Target, a Tox-REase-9 domain-containing protein from Actinomycetes: MSYKNALGAGCDFEVTLPSGLRPDAVDWKNRVVRELKSDAKSSQATGRRQLKQYVAELEEMTGQSWTGHLDTYKRFG

Starting nanobody, numbered sequentially rather than by an antibody scheme: QVQLVESGGGSVQAGGSLRLSCAASGKDLKVYILGWFRQAPGKEREGVAALVGYLGETYYADSVKGRFTVSLDNAKNTVYLQMNSLKPEDTALYYCAANPGRIPDKLLPSEYDYWGQGTQVTVSA

Predicted complex (target, then binder):
């Protein structure tokens, strides 16, 4: 099942923020921004840093609190 | 940087309709707060309608409520102003504007960073 199908119709997958940052998914209604990374330790660390940047910009844009959520997939089947 | 180009202005008899378009390049309008403004000769520029792109929330000046509708077409990256039941007092130069950050008063021109060149609307009695 693809990431888009797993998250359903409530998320926007085609967002480029005014700064040029591109989160993997944005739920505008619930104010959740998501990033998808492999389960590698370094990939997860990168995702957490990216989410902090996304949250900061989204909070400035909207004047509302946002949550960053890191999603992971397994690298080895 | 977002670049805005208005079109669709013209002359129309009172009671008629026009649809203004504002096409954008550079950035997607859905992450902006979008506004339509107008300025008649000898008057200050005033807010007409606004839309929060990512939420679809709309705002209208009292003088145009029920007659004008603002909308966004994400695929064409274009914001529209549908103007129905036009009156001579709607005659003005109409501007499209966009702002990347939040705006307390969405109909206040000073809150917007990016502007188009304007398109003329003339409504005859």
């Amino acid at each position: 099942m693809s990431y888009k199908n797993a998250l359903g119709a409530g998320c926007d997958f085609e967002v480029t923020l005014p700064s040029g940052l591109r989160p993997d998914a944005v739920d505008w209604k619930n104010r959740v921004v998501r990033e998808l990374k492999s389960d590698a330790k370094s990939s997860q660390a990168t995702g957490r840093r990216q989410l902090k940047q996304y949250v900061a910009e989204l909070e400035e844009m909207t004047g509302q609190s946002w949550t960053g959520h890191l999603d992971t997939y397994k690298r080895f089947g | 940087q977002v670049q805005l180009v208005e079109s669709g202005g013209g002359s129309v008899q009172a009671g008629g309709s026009l649809r203004l378009s504002c096409a954008a390049s550079g950035k997607d309008l859905k992450v902006y707060i979008l506004g339509w403004f107008r300025q008649a000769p000898g008057k200050e520029r005033e807010g007409v309608a606004a839309l929060v792109g990512y939420l679809g929330e709309t705002y209208y000046a009292d003088s145009v409520k029920g007659r004008f509708t603002v909308s966004l077409d994400n695929a064409k990256n274009t914001v529209y102003l549908q103007m129905n039941s036009l009156k001579p007092e709607d005659t003005a130069l109409y501007y499209c504007a966009a702002n990347p950050g939040r705006i307390p008063d969405k109909l206040l021109p000073s809150e917007y960073d990016y502007w188009g060149q304007g398109t003329q609307v003339t409504v005859s009695a």

All structures and binding outcomes here are computer predictions, not measurements.

## Mutant 1

Problem: What happens on changing the starting nanobody's tyrosine 32 to asparagine, in CDR1?

Solution: Predicted binding is greatly reduced. Tyr32 only grazes target Pro18, yet with Asn32 the complex cannot be modelled reliably. So slight a contact hardly explains the loss, though the ring may also support the binder's loops. The starting design remains the running best.

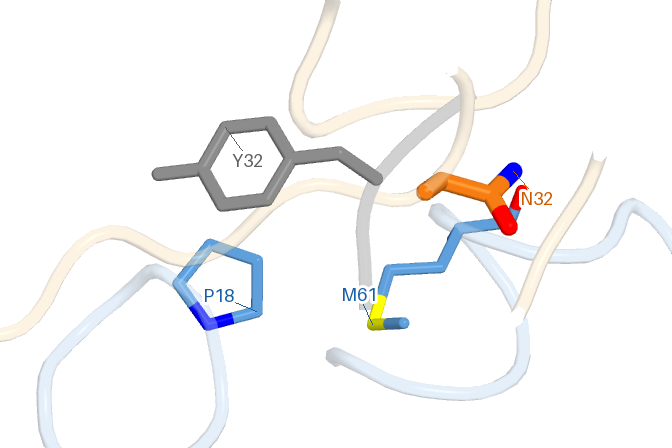
Tyrosine 32 to asparagine, overlaid on the earlier pose near target Pro18 and Met61, with the old side chain gray, the new one orange and target residues blue. Dashes in these pictures mark polar contacts in a single prediction; only those that persist from model to model count as bonds in the text.

## Mutant 2

Problem: How does the binder fare on changing aspartate 28 to arginine in CDR1 and glycine 101 to lysine in CDR3?

Solution: The pair is expected to enhance affinity and becomes the running best. Binder Asp28 brushes target Glu14, while Arg28 has no lasting contact. Gly101 skims target Met61, whereas Lys101 lies against target Glu60, on a helix, and forms a salt bridge with it.

Elsewhere, binder Tyr32 settles against target Pro18 and Tyr54 gains a hydrogen bond to the target's Met61 backbone, while Lys30 loses one to its Glu14 backbone. The new charge pair is a plausible cause of the gain, but this mutant cannot separate the substitutions.

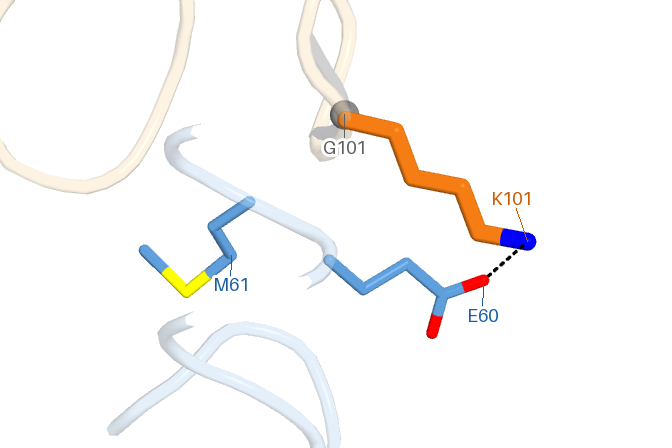
Glycine 101 to lysine, with target Glu60 and Met61.

## Mutant 3

Problem: What follows from changing tyrosine 54 to tryptophan in CDR2?

Solution: This mutant ranks better and is carried forward. Tyr54 rests against target Trp28 and Thr62 and hydrogen-bonds to the Met61 backbone. Trp54 gives up that bond but packs against all three, and binder Arg102 gains a backbone hydrogen bond to target Glu60. The broader ring probably covers this largely nonpolar patch more fully.

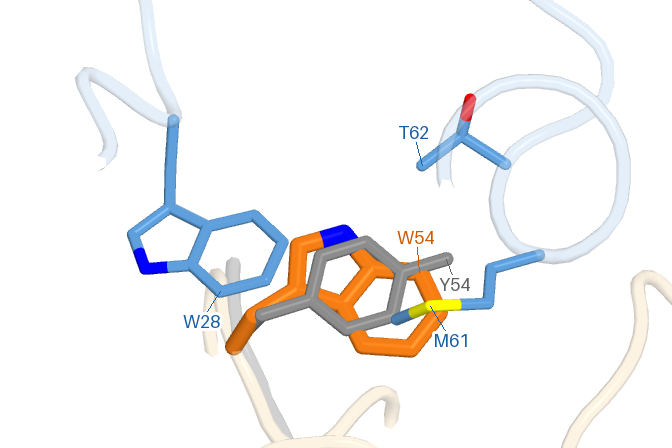
Tyrosine 54 to tryptophan, with target Trp28, Met61 and Thr62.

## Mutant 4

Problem: What is the effect of changing lysine 101 to aspartate in CDR3?

Solution: The mutant is expected to be a much weaker binder and is dropped. The salt bridge and packing with target Glu60 vanish, Asp101 finds no consistent partner, and the nanobody docks differently. Repulsion between the two carboxylates may compound the loss of the bridge.

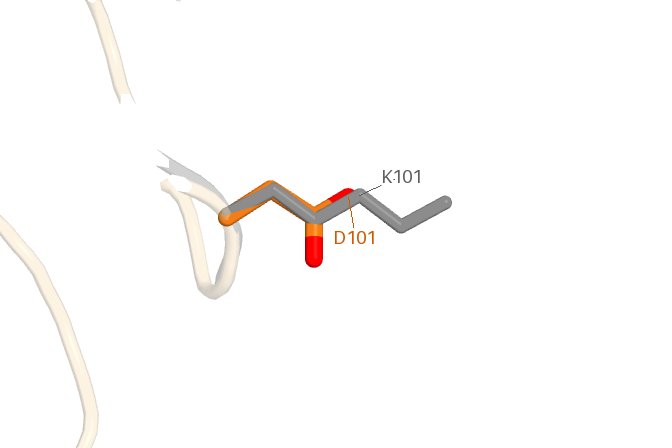
Lysine 101 to aspartate, with the old binder overlaid on the mutant's pose.

## Mutant 5

Problem: How does changing leucine 55 to methionine in CDR2 affect the design?

Solution: Predicted binding is essentially unchanged, and the running best keeps Leu55. Both side chains lean on target Trp28. They are hydrophobic and similar in size, which seems sufficient here.

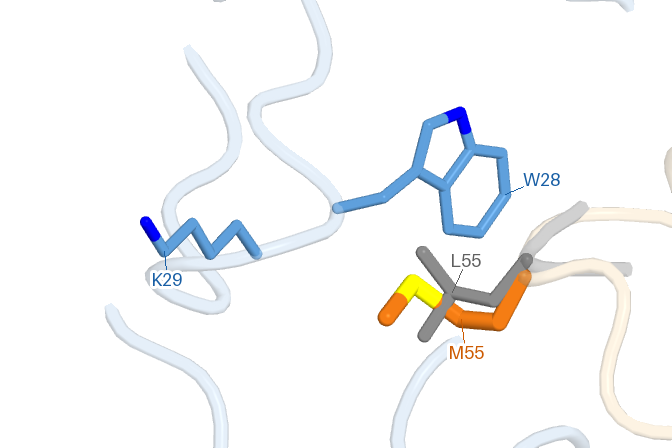
Leucine 55 to methionine, with target Trp28 and Lys29.

## Mutant 6

Problem: What comes of changing arginine 102 to glutamine in CDR3?

Solution: The substitution is predicted to be very harmful, so Arg102 stays. Arginine makes backbone-to-backbone hydrogen bonds with target Glu60 and Met61 and lies against Thr62 and Gly63. Glutamine keeps only the Met61 bond and the Thr62 contact, and binder Tyr32 comes off target Pro18. A smaller side chain may hold this stretch of backbone less securely against the helix end.

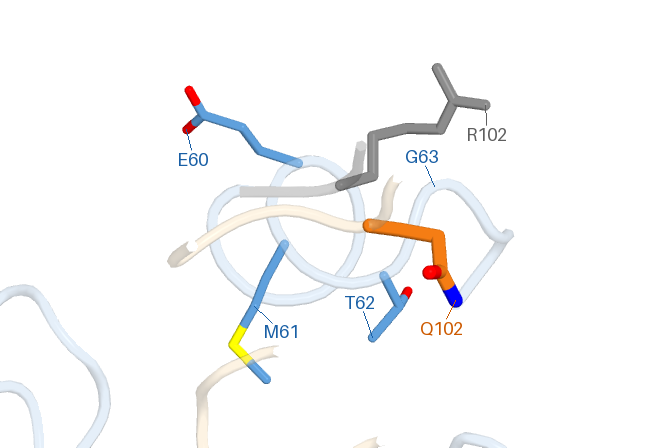
Arginine 102 to glutamine, with target Glu60, Met61, Thr62 and Gly63.

## Mutant 7

Problem: What happens on changing lysine 30 to phenylalanine in CDR1?

Solution: This mutant ranks far worse and is set aside. In the running best, Lys30 forms a salt bridge with target Asp12 and again hydrogen-bonds to the Glu14 backbone. Phenylalanine's ring can do neither and instead meets target Trp28, which loses its contact with binder Leu55. The new packing appears a poor trade for the polar interactions.

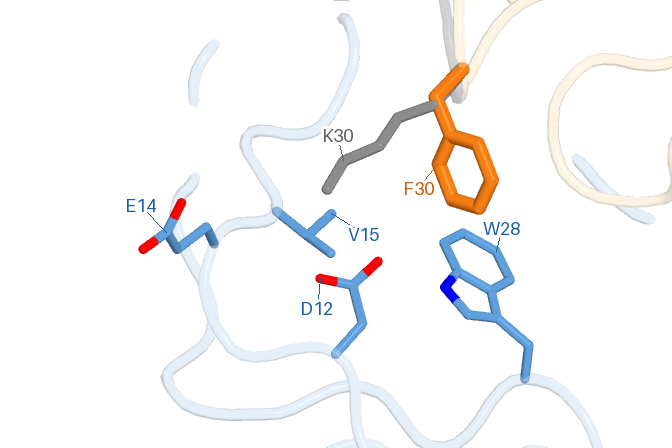
Lysine 30 to phenylalanine, with target Asp12, Glu14, Val15 and Trp28.

## Mutant 8

Problem: What is the result of changing CDR3's lysine 101 to glycine, its starting residue?

Solution: The reversal is expected to reduce affinity sharply, so Lys101 stays. Glycine has no side chain to pair with target Glu60, and no dependable pose emerges. This isolates one substitution from mutant 2 and shows that the running best relies on the lysine.

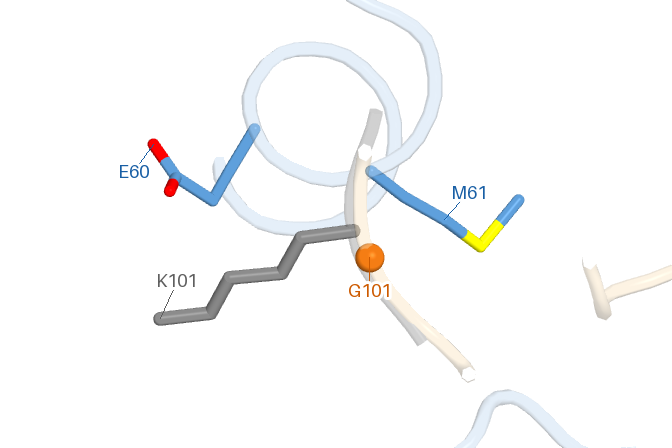
Lysine 101 to glycine, with target Glu60 and Met61.

## Mutant 9

Problem: What follows from changing proline 100 to alanine and lysine 101 to isoleucine, both in CDR3?

Solution: Predicted binding is heavily reduced, and neither is kept. Pro100 sits against target Pro18 and Lys101 pairs with target Glu60, but the mutant's placement is uncertain. Alanine may loosen the loop, and isoleucine cannot form a salt bridge. Losing the lysine could suffice, so proline's contribution remains unknown.

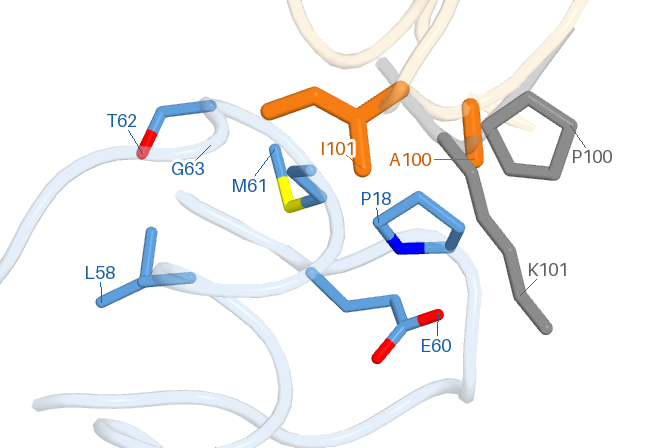
Proline 100 to alanine and lysine 101 to isoleucine, overlaid on the earlier pose near target Pro18, Glu60 and Met61.

## Mutant 10

Problem: How does the binder fare on changing arginine 28 to aspartate and lysine 30 to arginine, both in CDR1?

Solution: It ranks far worse, and the running best stands. Binder Arg28 has no stable partner, and Asp28 just brushes target Glu14. Arg30 preserves lysine's salt bridge to target Asp12 and its hydrogen bond to the Glu14 backbone, and adds packing against Asp12. These contacts do not explain the drop. Aspartate may be unwelcome near the acidic loop, or arginine may fit less well.

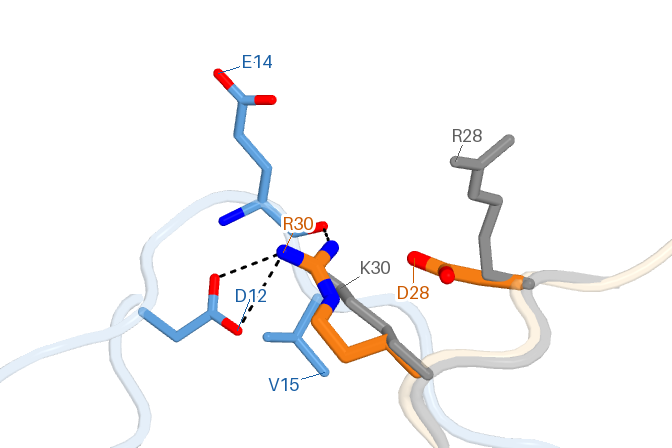
Arginine 28 to aspartate and lysine 30 to arginine, with target Asp12, Glu14 and Val15.

## Mutant 11

Problem: What is the effect of changing tryptophan 54 to glutamate in CDR2?

Solution: A much weaker binder is expected, so Trp54 stays. Its ring spans target Trp28, Met61 and Thr62, whereas the glutamate mutant has no convincing pose. A smaller, charged side chain probably covers this patch poorly and is costly to bury.

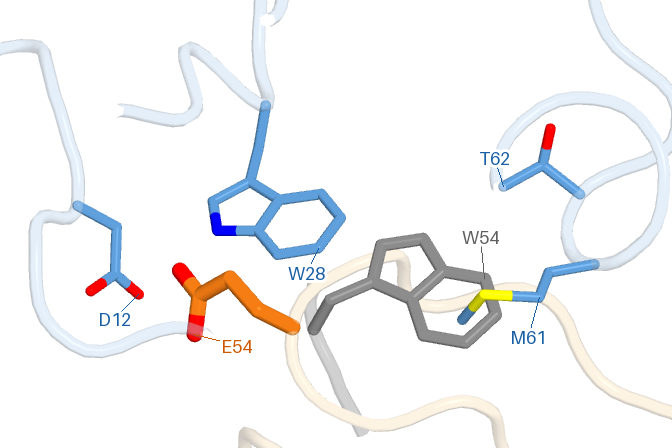
Tryptophan 54 to glutamate, with target Asp12, Trp28, Met61 and Thr62.

## Mutant 12

Problem: What comes of changing valine 31 to leucine in CDR1?

Solution: The substitution is predicted to be very harmful and is discarded. Val31 nestles among target Leu17, Pro18 and Trp28, but with leucine the binder cannot be placed reliably. Both are hydrophobic, so the extra length or different branching is the likely difficulty.

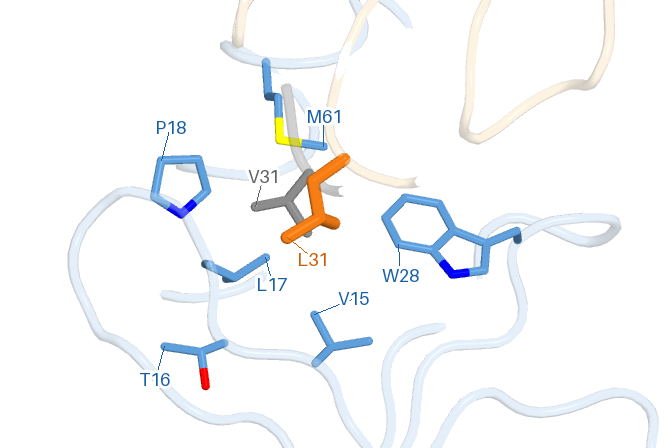
Valine 31 to leucine, with target Leu17, Pro18 and Trp28.

## Mutant 13

Problem: What about changing the same valine 31 to tryptophan?

Solution: Predicted binding is greatly reduced, and valine remains. No reliable pose replaces its fit against target Leu17, Pro18 and Trp28. The bulky double ring probably needs more room than this site offers.

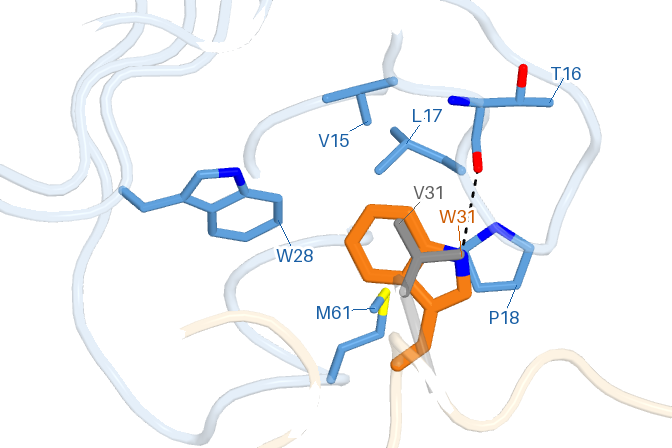
Valine 31 to tryptophan, with target Leu17, Pro18 and Trp28.

## Mutant 14

Problem: What happens on changing lysine 101 to asparagine in CDR3?

Solution: This mutant ranks far worse and is dropped. In place of the salt bridge, Asn101 only grazes target Glu60 and Met61, and binder Arg102 loses its backbone bond to Glu60. Polarity alone seems unable to replace lysine's reach and charge.

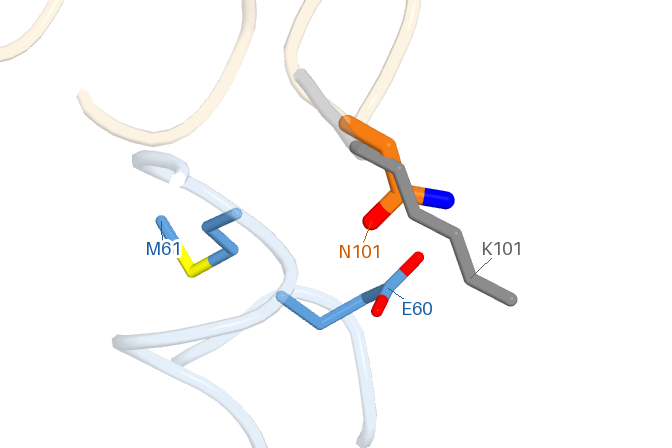
Lysine 101 to asparagine, with target Glu60 and Met61.

## Mutant 15

Problem: What follows from changing lysine 30 to arginine in CDR1 and lysine 101 to phenylalanine in CDR3?

Solution: The pair is expected to reduce affinity greatly, so both lysines stay. Arg30 keeps the salt bridge to target Asp12 but loses the hydrogen bond to the Glu14 backbone. Phe101 lies against target Glu60 without pairing with its charge, and binder Tyr32 leaves target Pro18. Either substitution could be responsible, although losing the Glu60 bridge fits the other results at position 101.

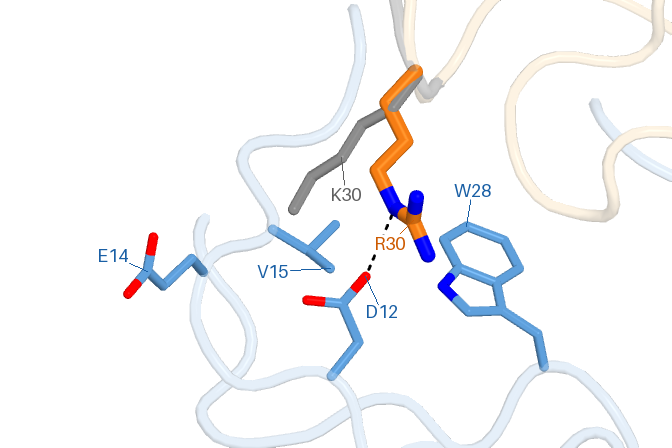
Lysine 30 to arginine, with target Asp12, Glu14, Val15 and Trp28.

## Mutant 16

Problem: How does changing arginine 102 to tyrosine in CDR3 affect the design?

Solution: Predicted binding is improved, making this the running best. Like arginine, Tyr102 bonds through its backbone to target Glu60 and Met61 and rests on Thr62 and Gly63, so the contacts alone do not explain the gain. Positive charge appears unnecessary here. Considering glutamine's result too, a large side chain with a flat surface may matter, and a ring may supply that with less flexibility.

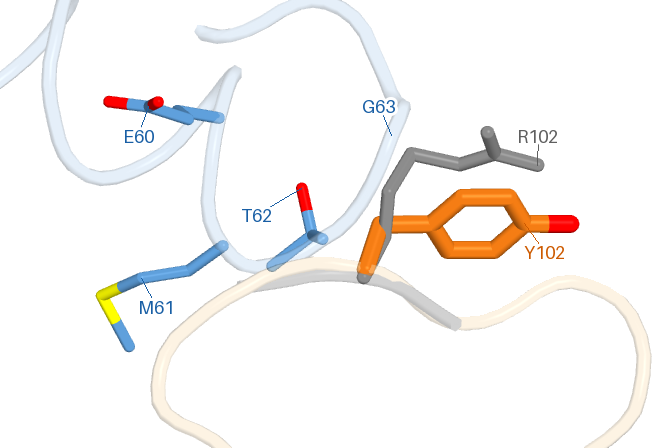
Arginine 102 to tyrosine, with target Glu60, Met61, Thr62 and Gly63.

## Mutant 17

Problem: What is the result of changing valine 31 to phenylalanine in CDR1?

Solution: The mutant is expected to be a far weaker binder and is not kept. Val31 now touches target Leu17, Pro18, Trp28 and Met61. Phe31 adds target Val15, and binder Lys30 gains contact with target Trp28. However, binder Lys27 and Lys30 lose their hydrogen bonds to the target's Pro18 and Glu14 backbones, respectively, and binder Tyr32 lifts off Pro18. The ring seems to gain contact by displacing the surrounding loop.

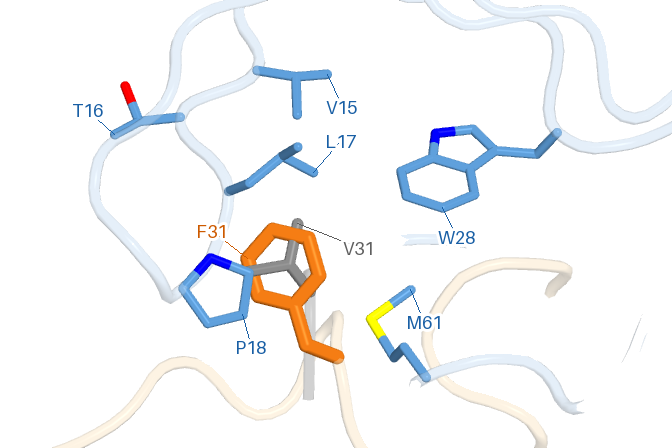
Valine 31 to phenylalanine, with target Val15, Leu17, Pro18, Trp28 and Met61.

## Mutant 18

Problem: What comes of changing tryptophan 54 to phenylalanine in CDR2?

Solution: It ranks worse, so Trp54 stays. Both rings touch target Trp28, Met61 and Thr62, but phenylalanine probably buries less surface, consistent with tryptophan's earlier advantage over tyrosine.

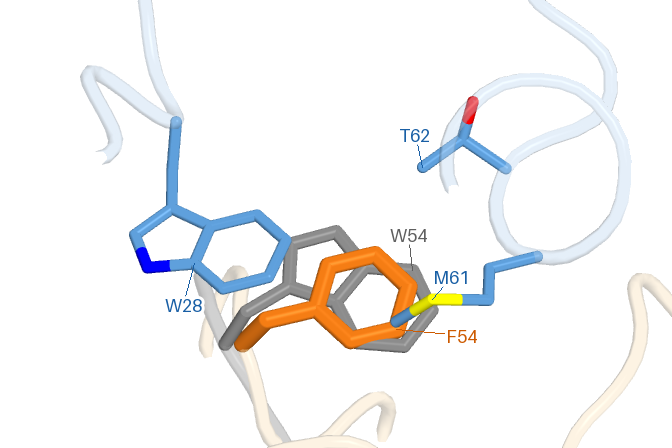
Tryptophan 54 to phenylalanine, with target Trp28, Met61 and Thr62.

## The final design

Mutant 16 is the best overall. It ranks far better than the start and has a confidently predicted interface. It carries aspartate 28 to arginine, tyrosine 54 to tryptophan, glycine 101 to lysine and arginine 102 to tyrosine.

Final sequence: QVQLVESGGGSVQAGGSLRLSCAASGKRLKVYILGWFRQAPGKEREGVAALVGWLGETYYADSVKGRFTVSLDNAKNTVYLQMNSLKPEDTALYYCAANPKYIPDKLLPSEYDYWGQGTQVTVSA

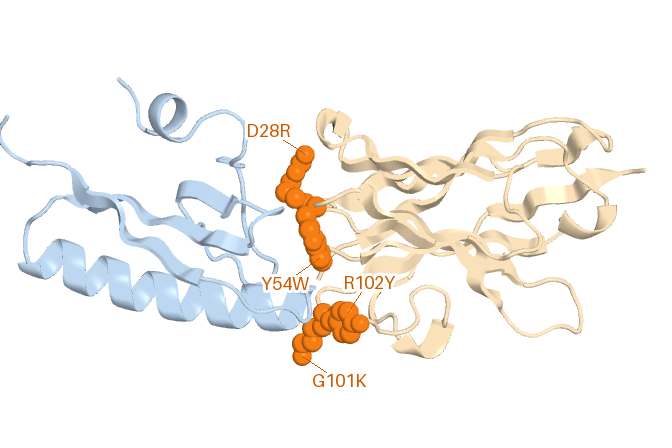
The final complex, with the target pale blue, the binder pale orange and side chains that differ from the start as orange spheres.

## What this target wants

The predictions favor a hydrophobic center flanked by charge pairs. In the center, the binder does best with compact Val31 against target Leu17, Pro18, Trp28 and Met61, and broad Trp54 across target Trp28, Met61 and Thr62. Position 55 accepts leucine or methionine.

On the flanks, they favor Lys30 for target Asp12 and the Glu14 backbone, and Lys101 for target Glu60. Position 102 suits a large side chain, preferably tyrosine, with its backbone bonded to the end of the target helix. Binder Tyr32, Pro100 and Lys27 surround target Pro18, though the separate value of Pro100, Lys27 and the retained Arg28 is unresolved.

The predictions argue against enlarging position 31, shrinking 32, 54 or 102, placing an acid at 54 or 101, and giving up the positive charge at 30 or 101.